The target is ribonuclease Z from Avrilella dinanensis, and the sequence used may be only one domain of it. Every structure and every binding outcome on this page was computed, with no laboratory measurement behind it.

Target sequence: MKVKEKGHTVIITQASEAVTDFLDKLTAEYAQFKDKNLIIDLSGENTSDVQLFDSLSEKHRNNKKSFVLVMNHADIDDLEDDIIIVPTLQEAHDVIEMEEIERDLGF

The binder is a nanobody, numbered sequentially along the chain shown rather than by an antibody scheme.

Starting design: QVQLQESGGGLVQAGGSLRLSCAASGNVSSLSVMGWYRQAPGKEREFVAGIRPDGTKYADSVKGRFTISRDNAKNTVYLQMNSLKPEDTAVYYCAALSREDKKLYWGQGTQVTVSS

Structure prediction before any mutation:
Amino acid sequence: MKVKEKGHTVIITQASEAVTDFLDKLTAEYAQFKDKNLIIDLSGENTSDVQLFDSLSEKHRNNKKSFVLVMNHADIDDLEDDIIIVPTLQEAHDVIEMEEIERDLGF
Amino acid sequence: QVQLQESGGGLVQAGGSLRLSCAASGNVSSLSVMGWYRQAPGKEREFVAGIRPDGTKYADSVKGRFTISRDNAKNTVYLQMNSLKPEDTAVYYCAALSREDKKLYWGQGTQVTVSS
């Protein structure tokens, strides 16, 4: 699990580990990220992995912070999930910027 | 689904003005925030201005020169660009966030060229 901070946003990248080990570590360290917008950059293309993040995503969004998954997959628009999923890091940053404007946090 | 259509781009001299329009169609009631981004050749796309019902936000580079506004009856967002500089030359993209669709929508872009 690789962590990079950029302003009010933390980018958490799945490296070579399995998605379940990645999620376990993210969950164990979550307290340090709870007040930041989160981009979760997944290395896998398995769309069933998205559902593993539902509980953490709901918790984070209920704290009024952005939670965006990056997954380079052709059919992400076909997924029926409450999590915003985008194909690139650039689009994840764009979504978060627009959500901050929506939340009036973009000073 | 939402479609965004930009218009109003063109060639203008430095110090001049242009007004961009972005008309939204489709499921427009789902849109919470609309805004403008721009991309100059060889550069990353950058935020310019955004609007929601009770507020606006501007990039520092355009603050005081650009004004974003919205006509809710027409579902159209405008970008009034005054005191234009050659550095404002870019393709300008309209963007809209849909909470219902969990998606950021983009227009096709409109070219703005500011000559010195």

In its modelled pose, the starting design sat mainly on helical residues of the target between Gln90 and Gly106, with CDR3 also reaching Asp77 and the loop at Asp81 to Ile84. This surface is rich in acids, with a few greasy side chains among them. From the binder, Arg45 formed a salt bridge with target Asp94, Lys103 one with Asp77, and Arg99 paired with Glu99 and Glu102. Val33 and Leu104 covered the greasy patches around target Met98, and Phe47 and Lys57 lay against target Ile101. Tyr37 and Trp106, both framework residues, rested on Asp94. This design was the first baseline.

## Trial 1: lysine 57 to methionine

Lysine 57 to methionine, in CDR2, was probably a worse binder than the baseline, so lysine stayed. Lys57 had lain along target Ile101, and Met57 still did. Elsewhere, however, the binder's Ser32 lost its packing against Glu102 and Val33 its packing against Ile101. Methionine also gives up a positive charge facing an acidic surface, which may have contributed.

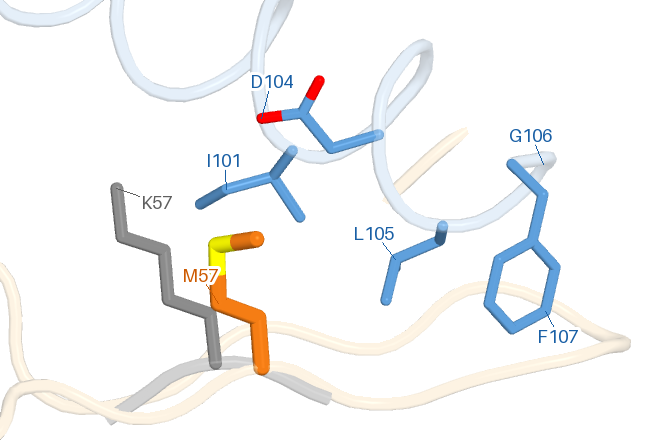
Lysine 57 to methionine, with the old side chain in gray, the new one in orange and target residues including Ile101, Asp104 and Leu105 in blue. The close-ups each come from a single predicted structure, whose polar contacts are dashed; the discussion ignores those that don't recur across predictions.

## Trial 2: glycine 50 to phenylalanine

Glycine 50 to phenylalanine, within the binding region of the binder, was predicted to disfavor binding to the target strongly. The baseline was kept. Gly50, in CDR2, made only a glancing contact with target Ile101. With phenylalanine there, the model no longer placed the binder with confidence. A likely reason is size: a large ring had to fit where there had been no side chain at all.

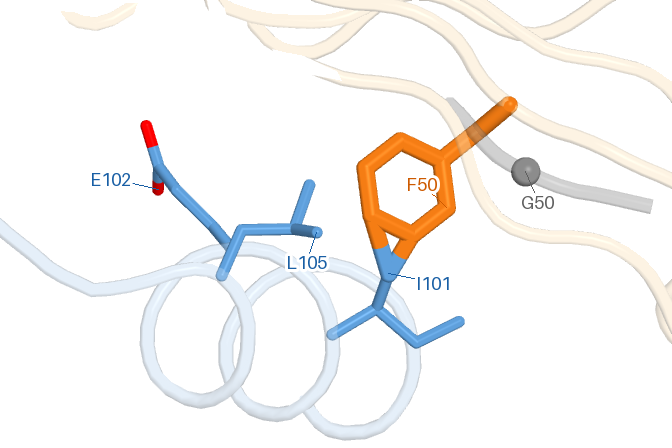
Glycine 50 to phenylalanine, shown with target Ile101, Glu102 and Leu105.

## Trial 3: valine 33 to threonine

Valine 33 to threonine was predicted to weaken binding sharply, and valine stayed. In CDR1, Val33 packed against target Met98 and Ile101. Threonine is nearly the same size, but the modelled complex lost its dependable arrangement. The probable problem is polarity, since threonine puts a hydroxyl where valine offered only hydrocarbon to two greasy neighbors.

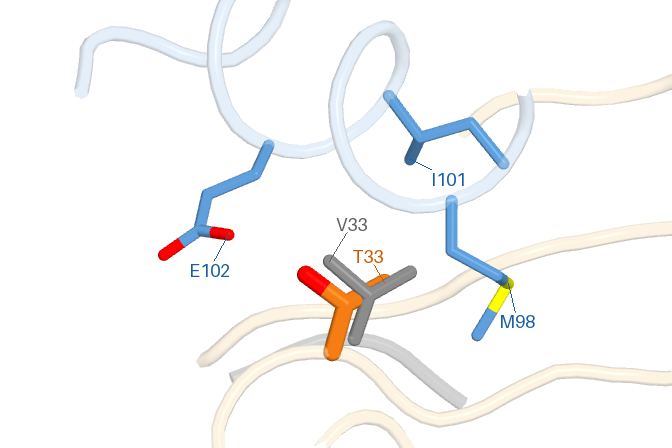
Valine 33 to threonine, shown with target Met98, Ile101 and Glu102.

## Trial 4: arginine 52 to serine

Arginine 52 to serine, in CDR2, was probably a neutral change, and the baseline was left as it was. The Arg52 side chain had hydrogen-bonded to the target's backbone at Ile101 and Glu102 and lain against Glu102. Ser52 kept none of this and only grazed Leu105. Losing those contacts at so little predicted cost suggests that arginine was contributing less than its contacts implied.

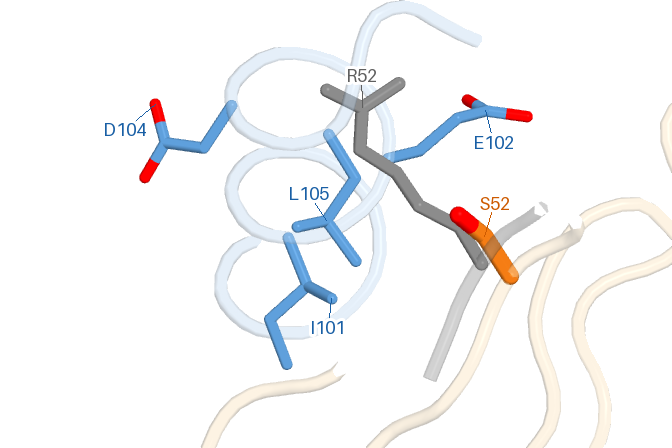
Arginine 52 to serine, shown with target Ile101, Glu102, Asp104 and Leu105.

## Trial 5: arginine 52 to tyrosine

Arginine 52 to tyrosine, within the binding region of the binder, was predicted to disfavor binding to the target by a large margin. Arginine stayed in the baseline. The same backbone hydrogen bonds to Ile101 and Glu102 were at stake, but this time the model could not settle on a reliable placement. Since small serine had been tolerated, the bulky, rigid ring is the likelier culprit than the loss of arginine itself.

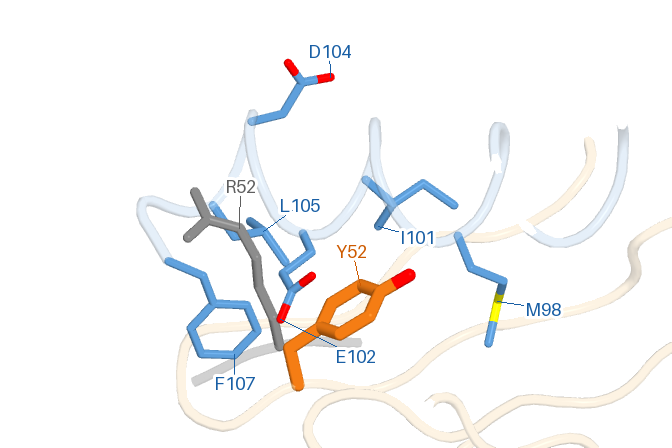
Arginine 52 to tyrosine, shown with target residues including Ile101, Glu102, Leu105 and Phe107.

## Trial 6: leucine 104 to phenylalanine

Leucine 104 to phenylalanine was predicted to weaken binding greatly, and it was not carried forward. Leu104, in CDR3, sat against target Asp94, Val95 and Met98. The phenylalanine version had no trustworthy pose, so its new contacts cannot be read. Phenylalanine is just as greasy, which points to the size or shape of the ring as the difficulty.

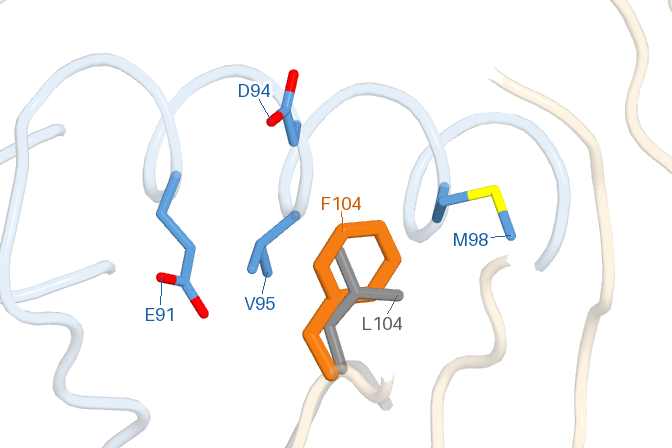
Leucine 104 to phenylalanine, shown with target Glu91, Asp94, Val95 and Met98.

## Trial 7: valine 33 to phenylalanine

Valine 33 to phenylalanine, in CDR1, was probably a much worse binder, so the baseline still carried valine. Val33's packing on target Met98 and Ile101 was replaced by an uncertain prediction. Here the side chain stayed greasy but grew considerably, so crowding is a reasonable inference.

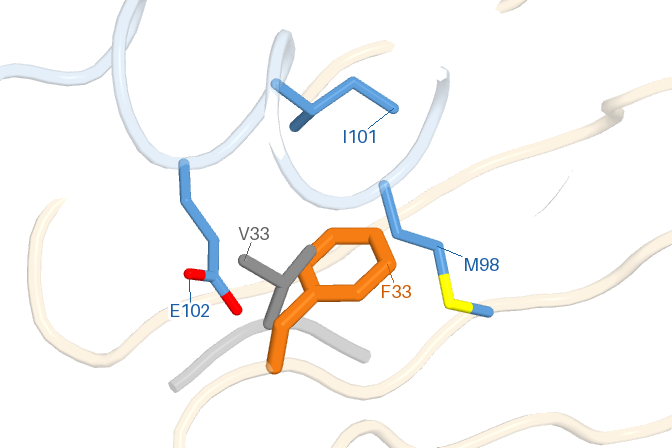
Valine 33 to phenylalanine, shown with target Met98, Ile101 and Glu102.

## Trial 8: glycine 50 to glutamine

Glycine 50 to glutamine, within the binding region of the binder, was predicted to disfavor binding to the target strongly, and glycine was retained. Gly50's light touch on target Ile101 gave way to a complex the model could not position securely. Glutamine is flexible and polar, unlike phenylalanine, yet it too adds bulk where glycine had none.

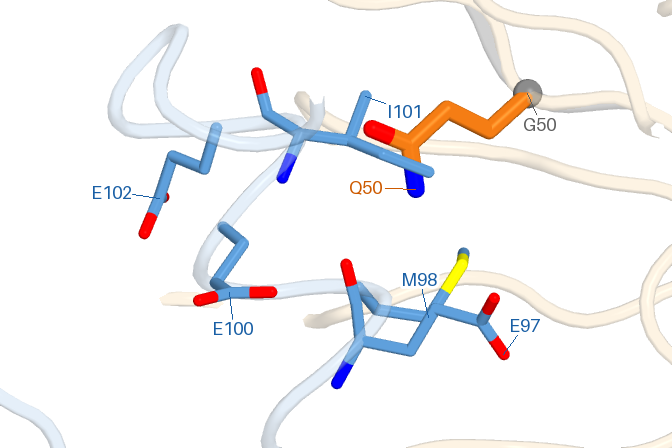
Glycine 50 to glutamine, with the variant laid onto the earlier design's pose near target Glu97, Met98, Ile101 and Glu102.

## Trial 9: glycine 50 to asparagine

Glycine 50 to asparagine was predicted to weaken binding by a large margin, leaving the baseline unchanged. Asparagine is shorter than glutamine, but again no dependable pose emerged to replace the slight contact with target Ile101. Even a modest side chain seems to be too much here.

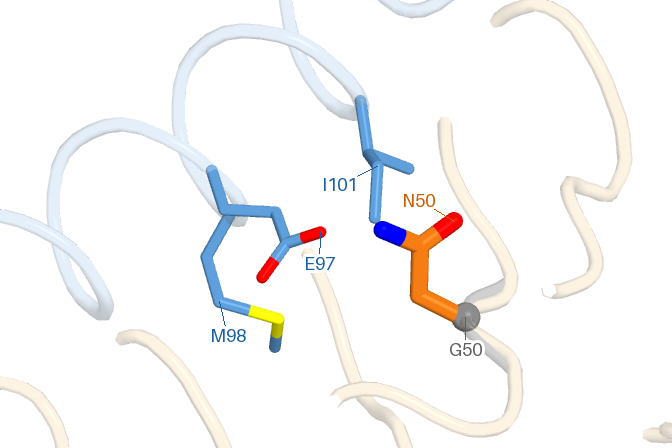
Glycine 50 to asparagine, with the variant laid onto the earlier design's pose near target Glu97, Met98 and Ile101.

## Trial 10: leucine 104 to tyrosine

Leucine 104 to tyrosine, in CDR3, was probably a much worse binder, and leucine stayed. The baseline residue packed on target Asp94, Val95 and Met98; with tyrosine, the model was unsure how the partners met. Tyrosine brings a ring as phenylalanine does, plus a polar hydroxyl, and the ring's bulk alone could account for the result.

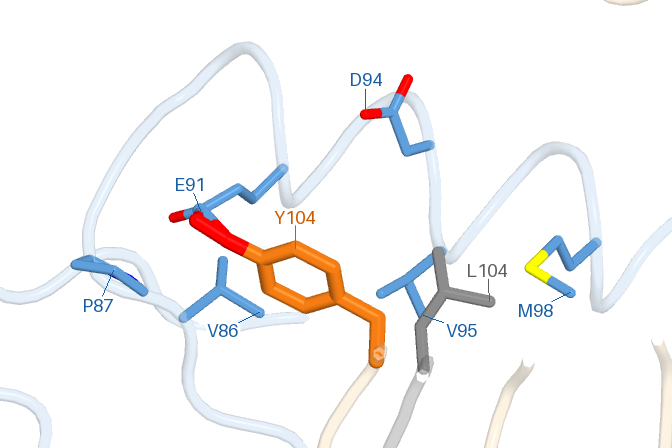
Leucine 104 to tyrosine, shown with target residues including Glu91, Asp94, Val95 and Met98.

## Trial 11: alanine 95 to proline

Alanine 95 to proline, within the binding region of the binder, was predicted to have a neutral influence on binding to the target, and it was not adopted. Ala95, in CDR3, just brushed target Met98, while Pro95 packed against it. Binder Tyr37 gained packing on Glu97 but lost its hydrogen bond to the backbone of Asp94, and Lys57 came away from Ile101. These gains and losses may roughly have cancelled.

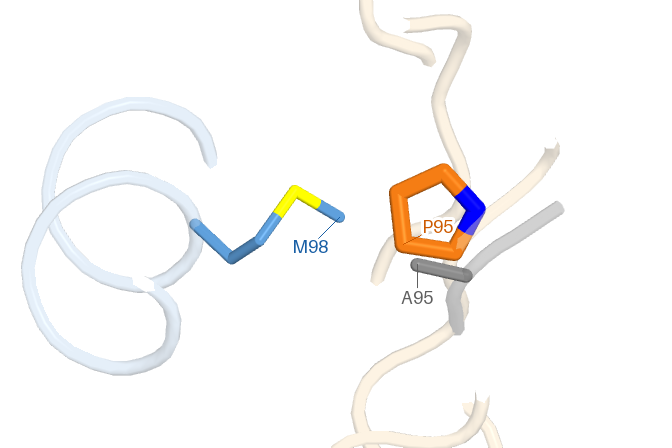
Alanine 95 to proline, shown with target Met98.

## Trial 12: valine 33 to tryptophan

Valine 33 to tryptophan was predicted to weaken binding severely, and the baseline kept valine. The contacts at stake were again those with target Met98 and Ile101, and no confident arrangement replaced them. Tryptophan is the largest side chain of all, so lack of room is the simplest inference.

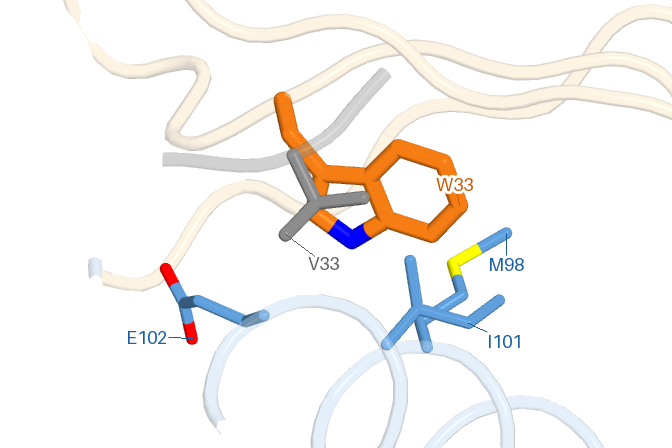
Valine 33 to tryptophan, shown with target Met98, Ile101 and Glu102.

## Trial 13: glycine 35 to leucine

Glycine 35 to leucine, in CDR1, was probably a much worse binder, and glycine was kept. Gly35 had only skimmed target Met98. Leucine might have been expected to cover that greasy residue, but the predicted complex became unreliable, perhaps because the added side chain had no space.

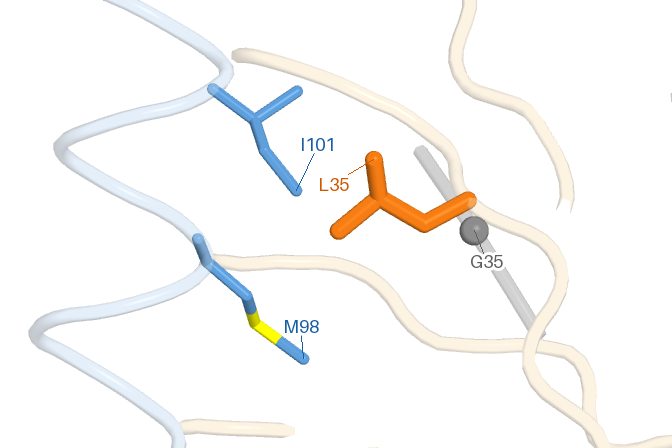
Glycine 35 to leucine, shown with target Met98 and Ile101.

## Trial 14: leucine 104 to isoleucine

Leucine 104 to isoleucine, within the binding region of the binder, was predicted to disfavor binding to the target, though less drastically than the aromatic versions. The baseline did not change. The two side chains are equally large and greasy, yet the pose facing target Asp94, Val95 and Met98 was no longer secure. What differs is where they branch, so shape probably matters here.

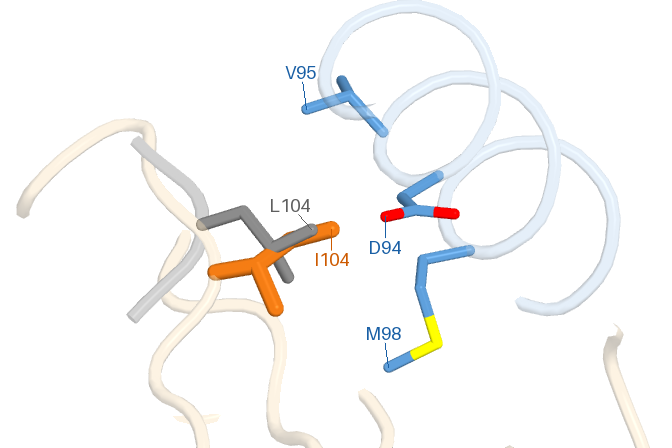
Leucine 104 to isoleucine, shown with target Asp94, Val95 and Met98.

## Trial 15: leucine 104 to glutamate

Leucine 104 to glutamate was predicted to weaken binding greatly, and leucine stayed. The model found no firm placement for this version. The likely reason is charge: glutamate swaps a greasy contact for a negative one beside target Asp94, with Glu91 also nearby.

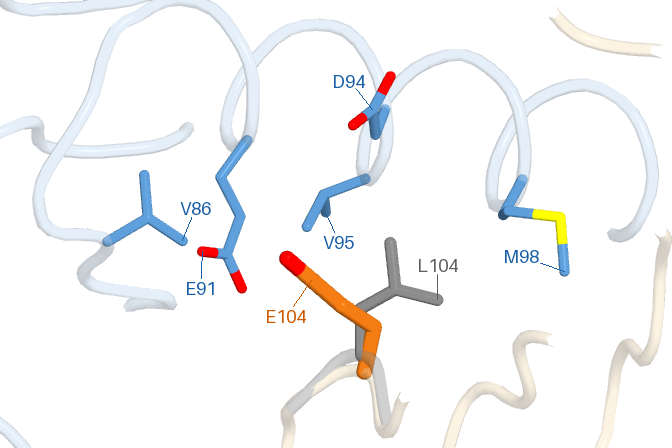
Leucine 104 to glutamate, with the variant laid onto the earlier design's pose near target Glu91, Asp94, Val95 and Met98.

## Trial 16: alanine 95 to asparagine

Alanine 95 to asparagine, in CDR3, was probably a better binder, and Asn95 entered the baseline. It packed on target Met98, where Ala95 had only brushed it. Tyr37 gained packing on Glu97 but lost its hydrogen bond to the backbone of Asp94; Ser32 lost packing on Glu102, and Phe47 on Glu97. Proline had brought much the same local gain without a predicted benefit, so the contacts do not explain asparagine's advantage.

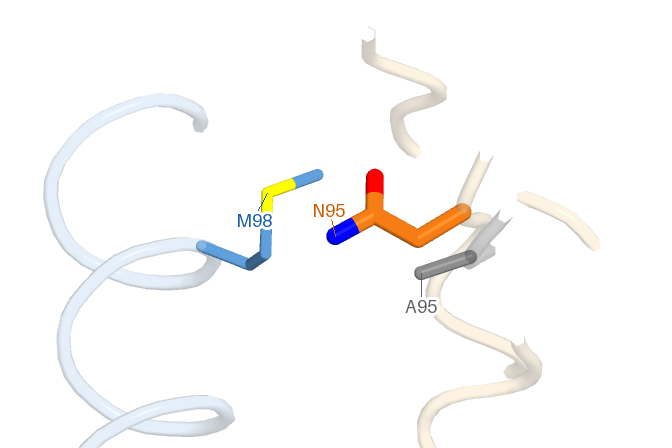
Alanine 95 to asparagine, shown with target Met98.

## Trial 17: arginine 52 to leucine

Arginine 52 to leucine, within the binding region of the binder and now alongside Asn95, was predicted to favor binding to the target. It joined the baseline. Arg52 had hydrogen-bonded to the backbone of target Glu102 and packed on that residue; Leu52 packed on Glu102, Leu105 and Phe107. Covering greasy Leu105 and Phe107 is a plausible source of the gain. In CDR3, Lys103 also regained its salt bridge with Asp77, while Lys102 traded a hydrogen bond to the backbone of Asp81 for packing on Ile84.

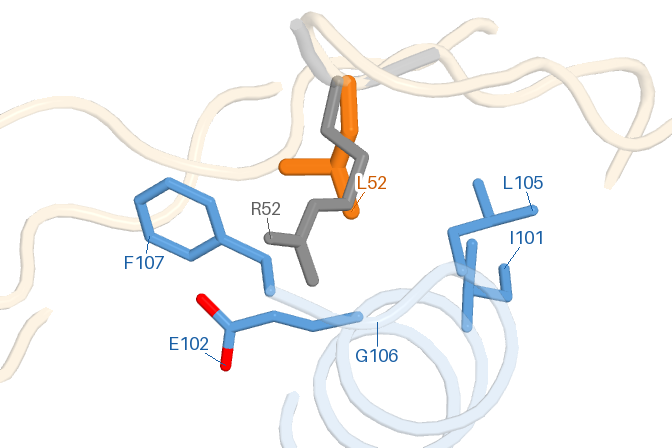
Arginine 52 to leucine, shown with target residues including Glu102, Leu105 and Phe107.

## Trial 18: arginine 99 to glutamine

Arginine 99 to glutamine was predicted to improve binding, and it was added to Asn95 and Leu52 in the baseline. Arg99, in CDR3, had held a salt bridge with target Glu102. Gln99 instead hydrogen-bonded to Arg61, Glu99 and Glu102. A neutral, polar side chain can engage both acids and a positive arginine, which may explain the gain. Leu97 also came to pack on Glu99, although Lys102 now lay close to the like charge of Arg61.

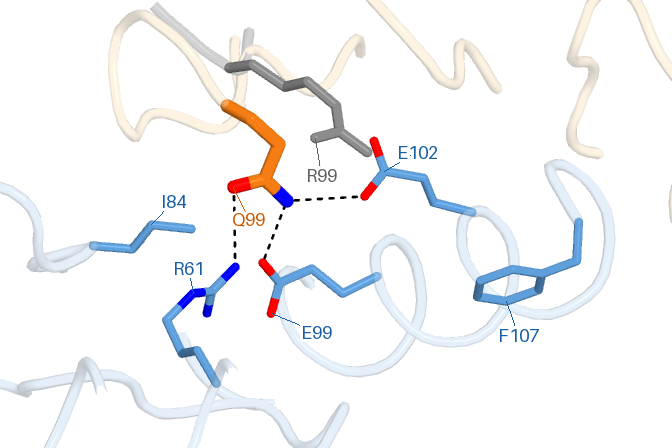
Arginine 99 to glutamine, shown with target residues including Arg61, Glu99 and Glu102.

## Trial 19: leucine 52 to phenylalanine

Leucine 52 to phenylalanine, in CDR2, was probably a much worse binder, so the baseline kept leucine. Leu52 packed on target Glu102 and Leu105, and the phenylalanine version gave no convincing pose. As with tyrosine earlier, a rigid ring seems to suit this spot poorly, even a fully greasy one.

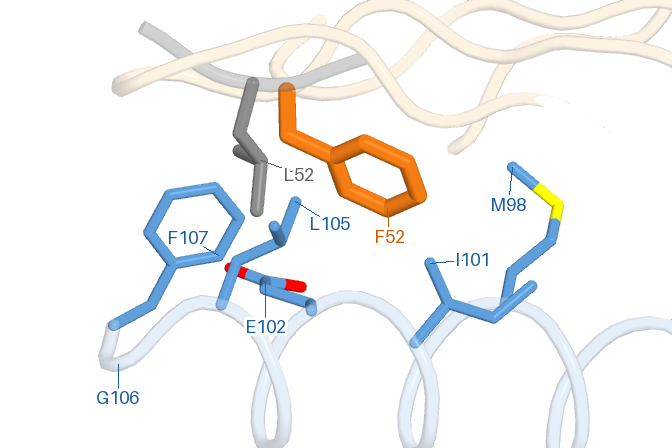
Leucine 52 to phenylalanine, shown with target residues including Glu102, Leu105 and Phe107.

## What this target wants from a binder

The best design overall was the baseline left by trial 18, carrying Asn95, Leu52 and Gln99. It was predicted to bind far better than the starting design.

Final design: QVQLQESGGGLVQAGGSLRLSCAASGNVSSLSVMGWYRQAPGKEREFVAGILPDGTKYADSVKGRFTISRDNAKNTVYLQMNSLKPEDTAVYYCNALSQEDKKLYWGQGTQVTVSS

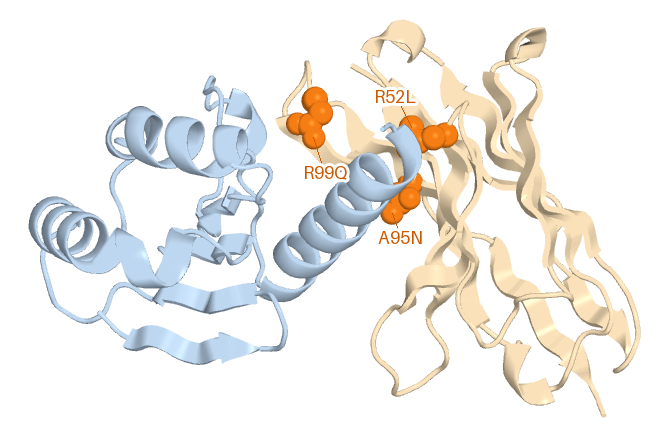
The whole final complex, with the target in pale blue, the binder in pale orange and the side chains that differ from the start as orange spheres.

The predictions favor a snug, greasy center around target Met98. Binder position 33 wants valine: both a polar match in size and larger aromatics fared badly. Position 104 wants leucine, since aromatic, acidic and even isoleucine replacements lost ground. Positions 50 and 35 favor glycine, though only leucine was tried at 35.

Position 52 favors a flexible, greasy side chain reaching target Leu105. Leucine was predicted to help, serine was neutral, and aromatic rings were strongly disfavored. At position 95, asparagine was favored over alanine and proline, for reasons the contacts leave open.

Around the edge, the target's acids favor positive or hydrogen-bonding partners. Arg45 with Asp94 and Lys103 with Asp77 remained in the final model, but neither position was varied, so their importance is inferred. Lys57 was preferred to methionine. More positive charge is not always better, however: near target Arg61, neutral glutamine at position 99 was favored over arginine.

The things to avoid are bulk at the tight glycines, rings at 33, 52 and 104, and negative charge at 104, beside the target's own acids.